# Substitutions in a minibinder against a ChsH2 zinc ribbon protein

The target is the ChsH2 rubredoxin-like zinc ribbon domain-containing protein of a Candidatus Lokiarchaeota archaeon.

Target sequence: MTFIEKQTDPTAPTHWRGNMQADYFYSNGVAGDKLFKYIKNNDGFLATPCKKCNKVLFPPRMYCENCFEEIPEDQWIQVPATGTVRLFTIATINAHGEKMKEPKIMALINIDETDGALLGVINAKEWEKDYTDLKVKAIFKSKEEREGTLKDILYWNIIS

Starting binder sequence: QKFHFEEEAIFFEIFLQQLRGNPENEKFINQQLSQLRRGRYSPEFIMKFLSAMIEYVEDEEIVEQIIDMMEEVKKNQ

Here is the predicted structure of the unmutated complex.
């Protein structure tokens, strides 16, 4: 999965989804580049705690948008690549509208020790199971294969 | 805010693709409704899902469930 470069309108997925294949390429800014460099070399994530609102931002951000406070690099924290399934769906249709050979369990995963979330594929084949609230851990590519993107995460394993 | 990562919006688009591609799959639809009933999401996010689902779902009993849930979300906010 990749970041989507977007305007701030959360209700316009159909607008920027029109030519989505071309529009899914993003510029990541300085904070995103640091996260991806970290992922390339580590089985973990970075997050940025805002001292004013006490939110732990994920993905990491150099600036808290709610408090208008700069978050200096020395305040960035490392967090484990683990989380809890907030929401999931069983995907049988790919982004091109074609039926997939095998379903995928797509999950919105709350990242532990942060107030943020990440999309991931659950490594399971029980299509009728309720995956909500399960604890999961990201499984990464070997370090030699990593490109410094979210595609360095292969899938998420259930750990409880 | 120039470059924002919105996992919820991407998840919603994935869900919509599945809904459009799996017409009349009651099990899939009921599974999503069950998850939304847990209230772990913002009311705005839940309403966005329900509003989209009601446009594609044809089963009257499921449509009534969706309407009931929309009213419940509205009442609790």
């Amino acid at each position: 999965m990749t970041f989507i470069e977007k305007q701030t309108d959360p209700t316009a997925p159909t607008h920027w989804r029109g030519n989505m294949q071309a529009d899914y390429f993003y510029s990541n800014g300085v904070a995103g580049d640091k996260l991806f460099k970290y992922i390339k070399n580590n089985d973990g994530f970075l997050a940025t705690p805002c001292k004013k609102c006490n939110k732990v931002l994920f993905p990491p951000r150099m600036y808290c948008e709610n408090c208008f406070e700069e978050i200096p690099e020395d305040q960035w924290i490392q967090v484990p690549a683990t989380g809890t399934v907030r929401l999931f769906t069983i995907a049988t249709i790919n982004a091109h509208g074609e039926k997939m050979k095998e379903p995928k369990i797509m999950a919105l995963i709350n990242i532990d020790e942060t107030d943020g979330a990440l999309l991931g594929v659950i490594n399971a084949k029980e299509w009728e199971k309720d995956y909500t609230d399960l604890k999961v851990k990201a499984i990464f590519k070997s370090k030699e294969e990593r490109e410094g993107t979210l595609k360095d995460i292969l899938y998420w394993n259930i750990i409880s | 805010q120039k470059f924002h990562f919105e996992e919820e919006a991407i998840f919603f688009e994935i869900f919509l693709q599945q809904l459009r591609g799996n017409p009349e799959n009651e099990k899939f639809i009921n599974q999503q409704l069950s998850q939304l009933r847990r209230g772990r999401y913002s009311p705005e996010f839940i309403m966005k899902f329900l509003s989209a689902m009601i446009e594609y779902v044809e089963d009257e009993e499921i449509v009534e469930q969706i309407i009931d849930m929309m009213e419940e979300v509205k009442k609790n906010q």

All structures and binding outcomes here are computer predictions, not measurements.

1. Given F11L and Q18Y, the model expects greatly diminished binding relative to the starting design, the initial reference. Both sites lie in the binder's first helix. Phe11 rests against target Leu87, Phe88, Thr89, Leu108 and Leu119, while Gln18 hydrogen-bonds to the target backbone at Thr92 and Ile93. Leucine may underfill the first site and tyrosine crowd the second, but the variant cannot be reliably placed on the target.

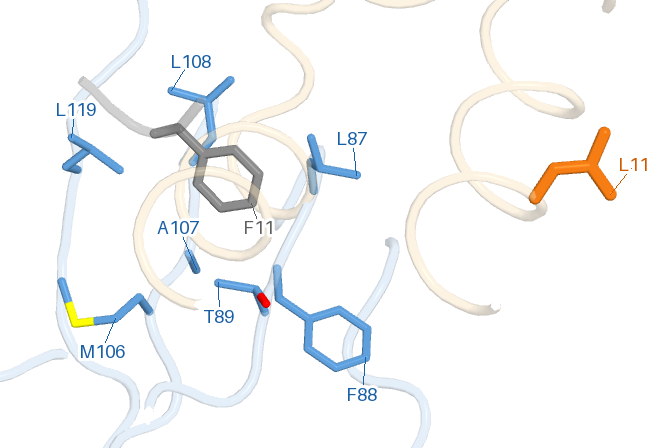
F11L overlaid on the reference pose near target Leu87, Phe88 and Leu119, with the old side chain gray, the new one orange and target residues blue. Only one of the repeated predictions is pictured each time, with dashes for its possible hydrogen bonds; some don't hold up in repeat predictions, and the text doesn't count them.

2. The predicted effect of E13M, Q18N and R38K on binding is negative. Binder Glu13 has no stable target partner, and Arg38, in the second helix, forms a salt bridge with target Asp130 and a hydrogen bond with Thr132. Asn18 and Lys38 preserve the amide and the positive charge, respectively. With the variant's position uncertain, the contacts do not explain the decline.

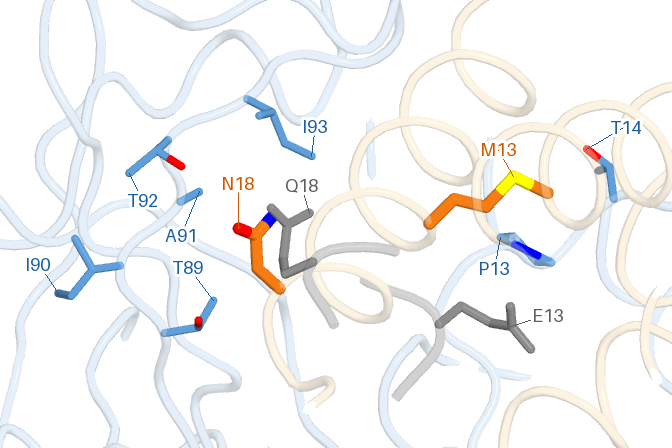
Q18N and E13M with target Pro13, Thr14 and Thr89 through Ile93.

3. Against the target, E8Q, E13R and R38Q make for a much worse predicted binder. The glutamines neutralize two salt-bridging residues: Glu8 of the first helix, paired with target Arg86, and Arg38, paired with target Asp130. Lost charge complementarity is a plausible cause, though no dependable model of the complex emerges.

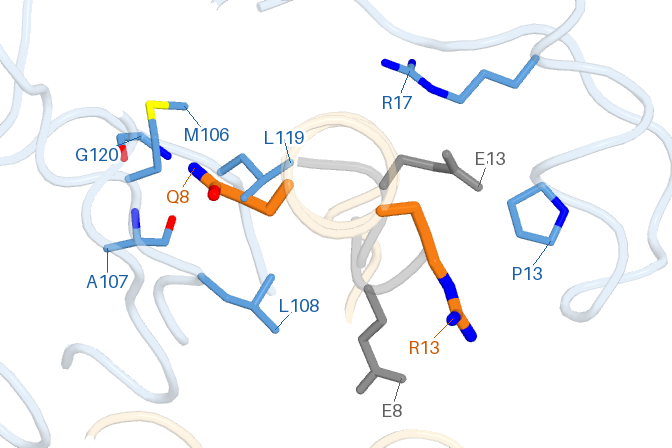
E8Q and E13R superimposed on the reference pose, with target Pro13, Arg17, Leu108 and Leu119.

4. With F11L, Q17E and R38E, expected binding falls sharply, and the binding mode is unresolved. Binder position 11 again loses its aromatic ring. Gln17, which hydrogen-bonds to the backbone of target Ala95, becomes an acid that normally cannot donate such a bond. Glu38 may also be repelled by target Asp130.

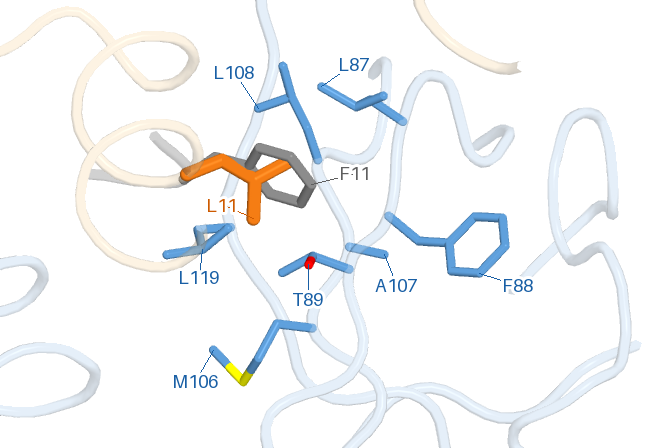
F11L among target Leu87, Phe88, Thr89, Leu108 and Leu119.

5. The computed effect of E7L and E13Q is strongly negative. Glu7, in the binder's first helix, lies against target Ala117, Leu118 and Leu119 and hydrogen-bonds to the last one's backbone. A bulky, branched leucine may fit poorly so close to this strand, but the variant's placement is too uncertain to tell, and E13Q could contribute.

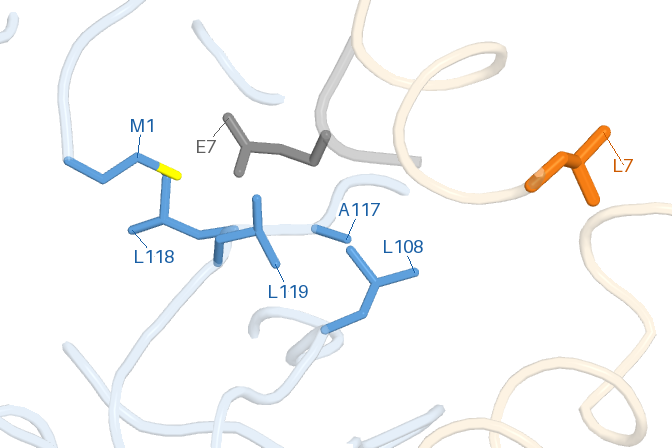
E7L mapped onto the reference pose beside target Ala117, Leu118 and Leu119.

6. E8P, E13D and F49V make for a far weaker binder in the prediction, with no reliable arrangement on the target. Proline removes the salt bridge to target Arg86 and may distort the first helix, where aspartate is also unfavorable. Phe49, in the third helix, only grazes target Leu87, so shrinking it might matter more to the binder's own fold.

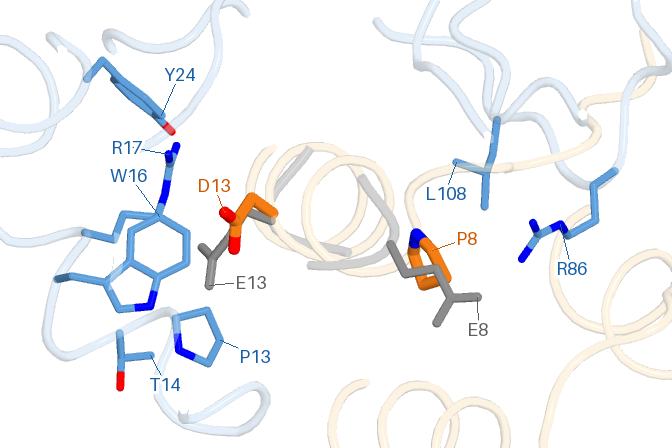
E13D and E8P overlaid on the reference pose, with target Pro13, Trp16, Arg86 and Leu108.

7. Given A9L, F12V and Q32K, the model expects much poorer binding and settles on no clear pose. Binder Ala9 and Phe12 make no lasting target contact in the reference. Gln32, in the second helix, hydrogen-bonds to the backbone of target Phe88, and a charged lysine may suit that strand less well than an amide.

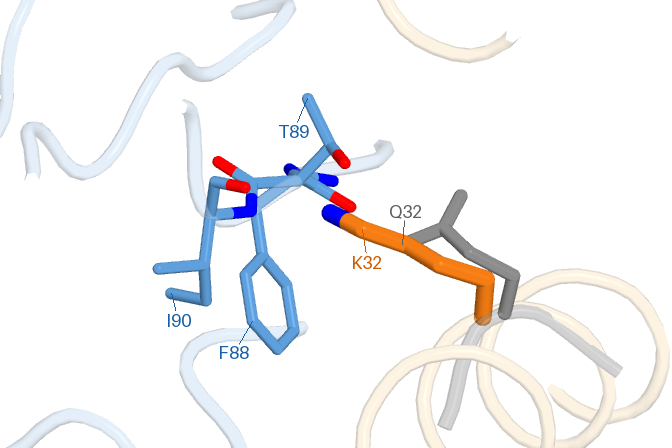
Q32K superimposed on the reference pose beside target Phe88, Thr89 and Ile90.

8. The effect of Q1H and E8L on predicted binding is severely negative. The binder's terminal Gln1 touches target Glu65, while leucine at position 8 offers target Arg86 no countercharge. Although this complex is also unresolved, the repeated losses suggest that Glu8 matters.

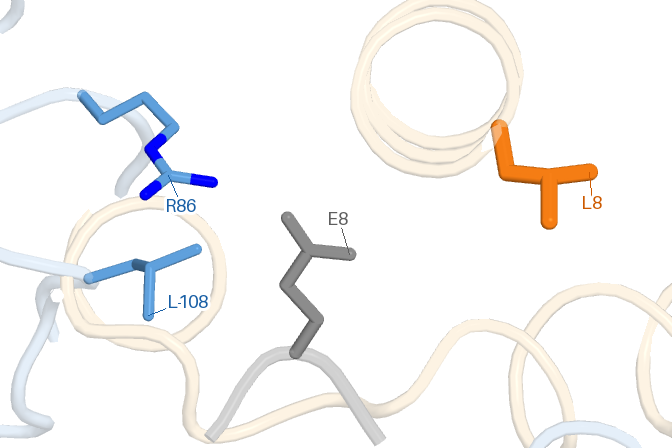
E8L mapped onto the reference pose near target Arg86 and Leu108.

9. Against the target, I14F, K27Y and F28Y make for a worse modelled binder. In the first helix, Phe14 extends isoleucine's contact with target Met106 to Thr89 and Ala91. In the second, Tyr27 trades a salt bridge with target Glu128 for a bond to its backbone, and Tyr28 bonds to the backbone of target Ile90. The binder shifts, losing the Gln17 bond to target Ala95 and the Phe45 contact with target Leu87. The gains apparently do not repay these losses.

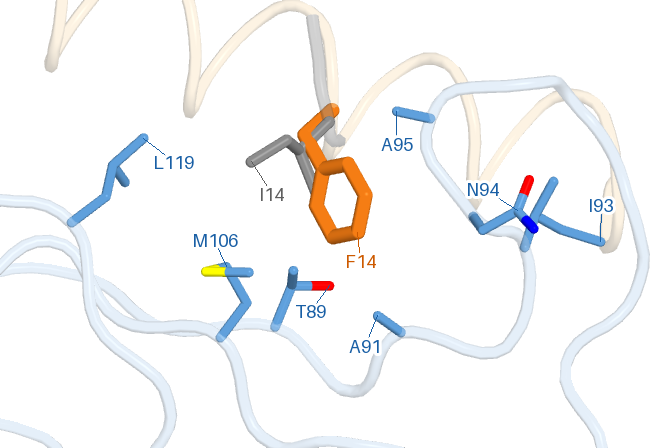
I14F with target Thr89, Ala91, Met106 and Leu119.

10. Given F5Q, E7A and I10Q, the model expects greatly improved binding, and this variant becomes the reference. Binder position 5 has no steady contact before or after. Ala7 still meets target Ala117 and Leu118 but gives up the bond to Leu119, which Gln10 only brushes where isoleucine had packed. As the binder moves, its Ile14 reaches target Leu119 and its Gln35 reaches target Thr132. A small residue at position 7 may let the helix seat better, consistent with the leucine result, though no substitution is isolated.

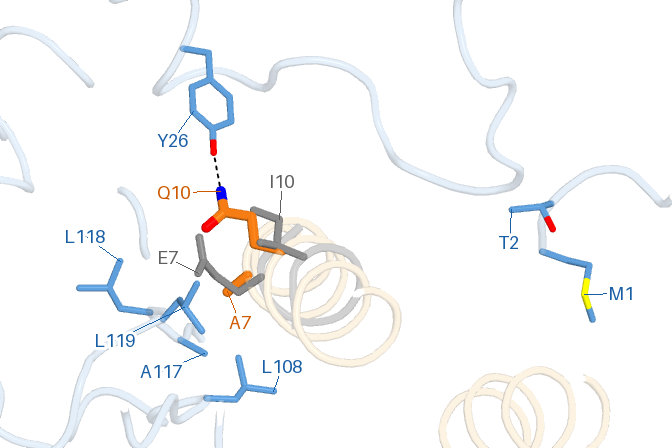
E7A and I10Q with target Leu108, Ala117, Leu118 and Leu119.

11. The predicted effect of E6S and R38K is positive, and both are carried forward. Neither glutamate nor serine at binder loop position 6 engages the target consistently. Lys38 keeps the salt bridge to target Asp130 but loses arginine's hydrogen bond to Thr132. The pose changes, and these contacts do not account for the gain.

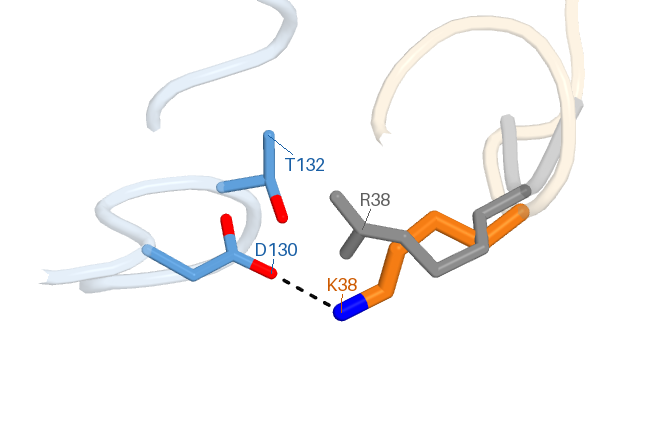
R38K beside target Asp130 and Thr132.

12. I14V, Q18N and G39T make for a better predicted binder, which becomes the reference. Val14 retains target Met106 but releases Leu119. Asn18 keeps glutamine's backbone bonds to target Thr92 and Ile93 and adds one to the Thr92 side chain. Loop residue Thr39 lightly touches target Trp16 and Leu87, where glycine had no steady contact. The binder repositions, its Ser6 bonding to the backbone of target Asn19, while its Tyr41 loses a bond to the backbone of target Arg86. Shorter side chains may permit a closer fit, although Asn18 and Lys38 also appeared in the unfavorable variant 2, so context or the accompanying E13M may matter.

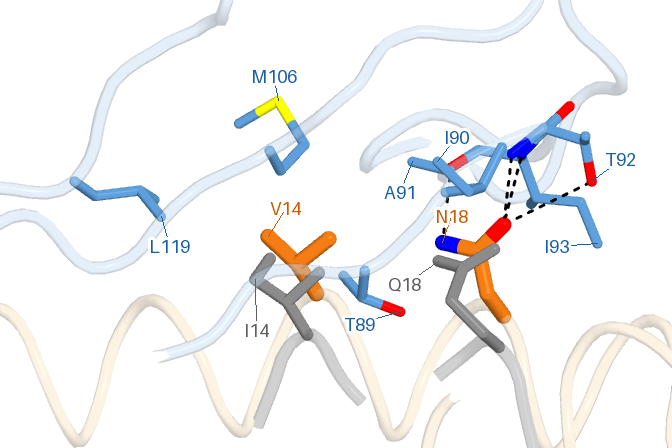
Q18N and I14V with target Ala91, Thr92, Ile93, Met106 and Leu119.

13. With E8A and Q32M, the model expects binding to be greatly diminished. Ala8 loses the salt bridge to target Arg86 and scarcely reaches Leu108. Met32 cannot reproduce glutamine's hydrogen bonds to target Phe88 and Thr89. The binder shifts, and its Lys2, Ser6 and Phe12 part from target Phe36, Asn19 and Met20, respectively. Removing polar anchors at both sites is the likely cost.

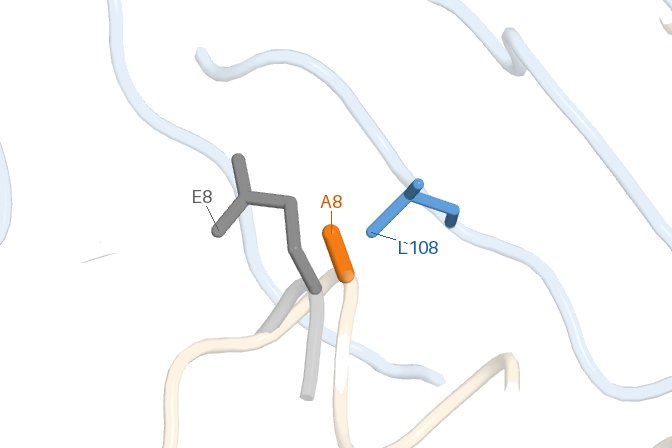
E8A near target Leu108, with the reference binder overlaid on the new pose.

14. The computed effect of Q1S, E13M and Q17N is negative. Ser1 drops a faint contact with target Tyr26 and Ser27, and Met13 finds no steady partner. Asn17 exchanges packing against target Ile93 for a bond to the backbone of Asn94. The pose moves, breaking the same Lys2, Ser6 and Phe12 contacts, which may outweigh the new bond.

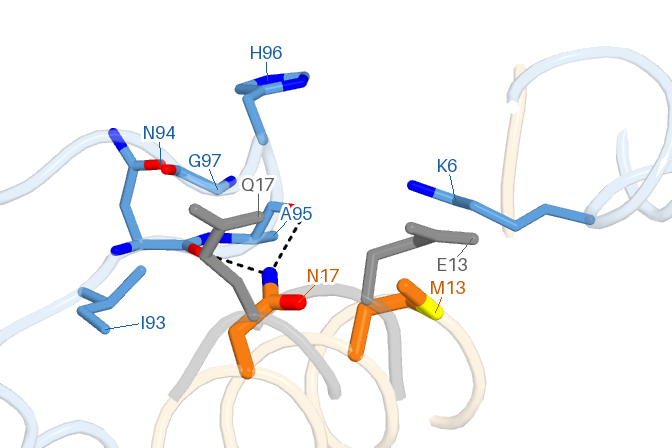
Q17N and E13M with target Lys6 and Ile93 through Gly97.

15. Against the target, E8A, E13M and Y41V make for a far worse predicted binder, with no trustworthy pose. In the reference, loop residue Tyr41 contacts target Trp16, Arg17, Gly18, Leu87 and Leu108 and hydrogen-bonds to Arg86. Valine has neither the reach nor the hydroxyl for this role. Since Glu8 also goes, target Arg86 presumably loses both polar partners.

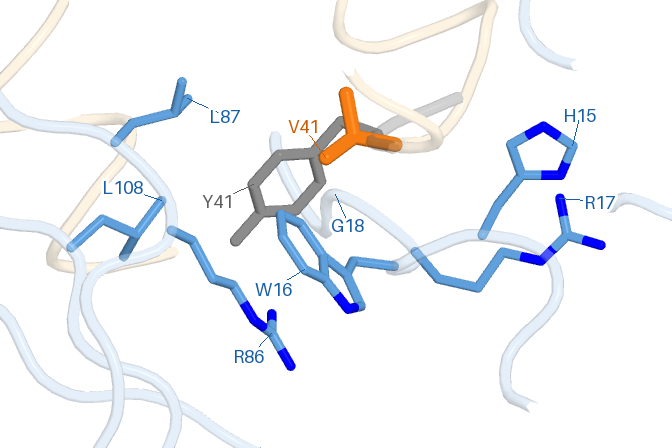
Y41V superimposed on the reference pose, with target Trp16, Arg17, Arg86, Leu87 and Leu108.

16. Given Q17N, N22S and F45L, the model expects a steep decline in binding. Asn17 only skims target Ile93, and loop residue Ser22 loses asparagine's hydrogen bond to target Thr92. In the third helix, Leu45 loses phenylalanine's contacts with target Gly18, Met20 and Leu87. The shifted binder gains a Phe28 contact with target Ile90 but loses others through Lys2, Ser6 and Gln31. The shorter side chains appear unable to reach their partners.

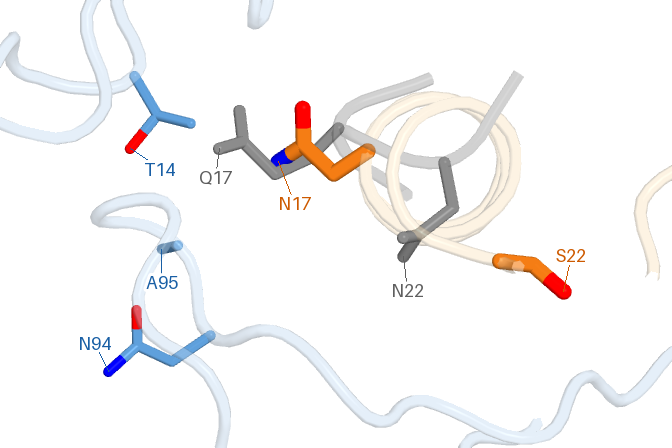
Q17N and N22S with target Thr14, Asn94 and Ala95, the reference binder overlaid on the new pose.

The best design is variant 12, which carries F5Q, E6S, E7A, I10Q, I14V, Q18N, R38K and G39T. Its interface is modelled with confidence, and it is predicted to bind far better than the starting design.

Final binder sequence: QKFHQSAEAQFFEVFLQNLRGNPENEKFINQQLSQLRKTRYSPEFIMKFLSAMIEYVEDEEIVEQIIDMMEEVKKNQ

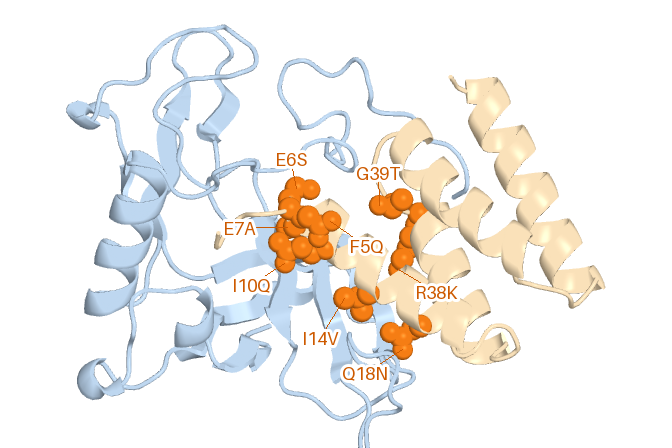
The final complex, with the target pale blue, the binder pale orange and side chains that differ from the start as orange spheres.

Because substitutions always come in groups, preferences at single positions remain inferences. The predictions favor an aromatic core, with binder Phe11 on the target strands around Leu87, Leu108 and Leu119, and Tyr41 and Phe45 spanning Leu87 and the loop from Trp16 to Met20. Binder Phe3 adds hydrophobic contact near target Phe36. Small side chains, Ala7 and Val14, are favored beside the core. Around it, the favored binder residues are an acid at 8 for target Arg86, bases at 27 and 38 for target Glu128 and Asp130, and amides at 18, 22, 32 and 35 for target Thr92, Ile93 and the Phe88 backbone, with Gln17 long enough to pack against target Ile93.

The predictions argue against shrinking the core aromatics, adding bulk at binder positions 7, 14 or 18, replacing Gln32, or removing the charges at 8 and 38. Every variant that replaces Glu13 also fares worse, although that residue has no steady target contact and is never changed alone.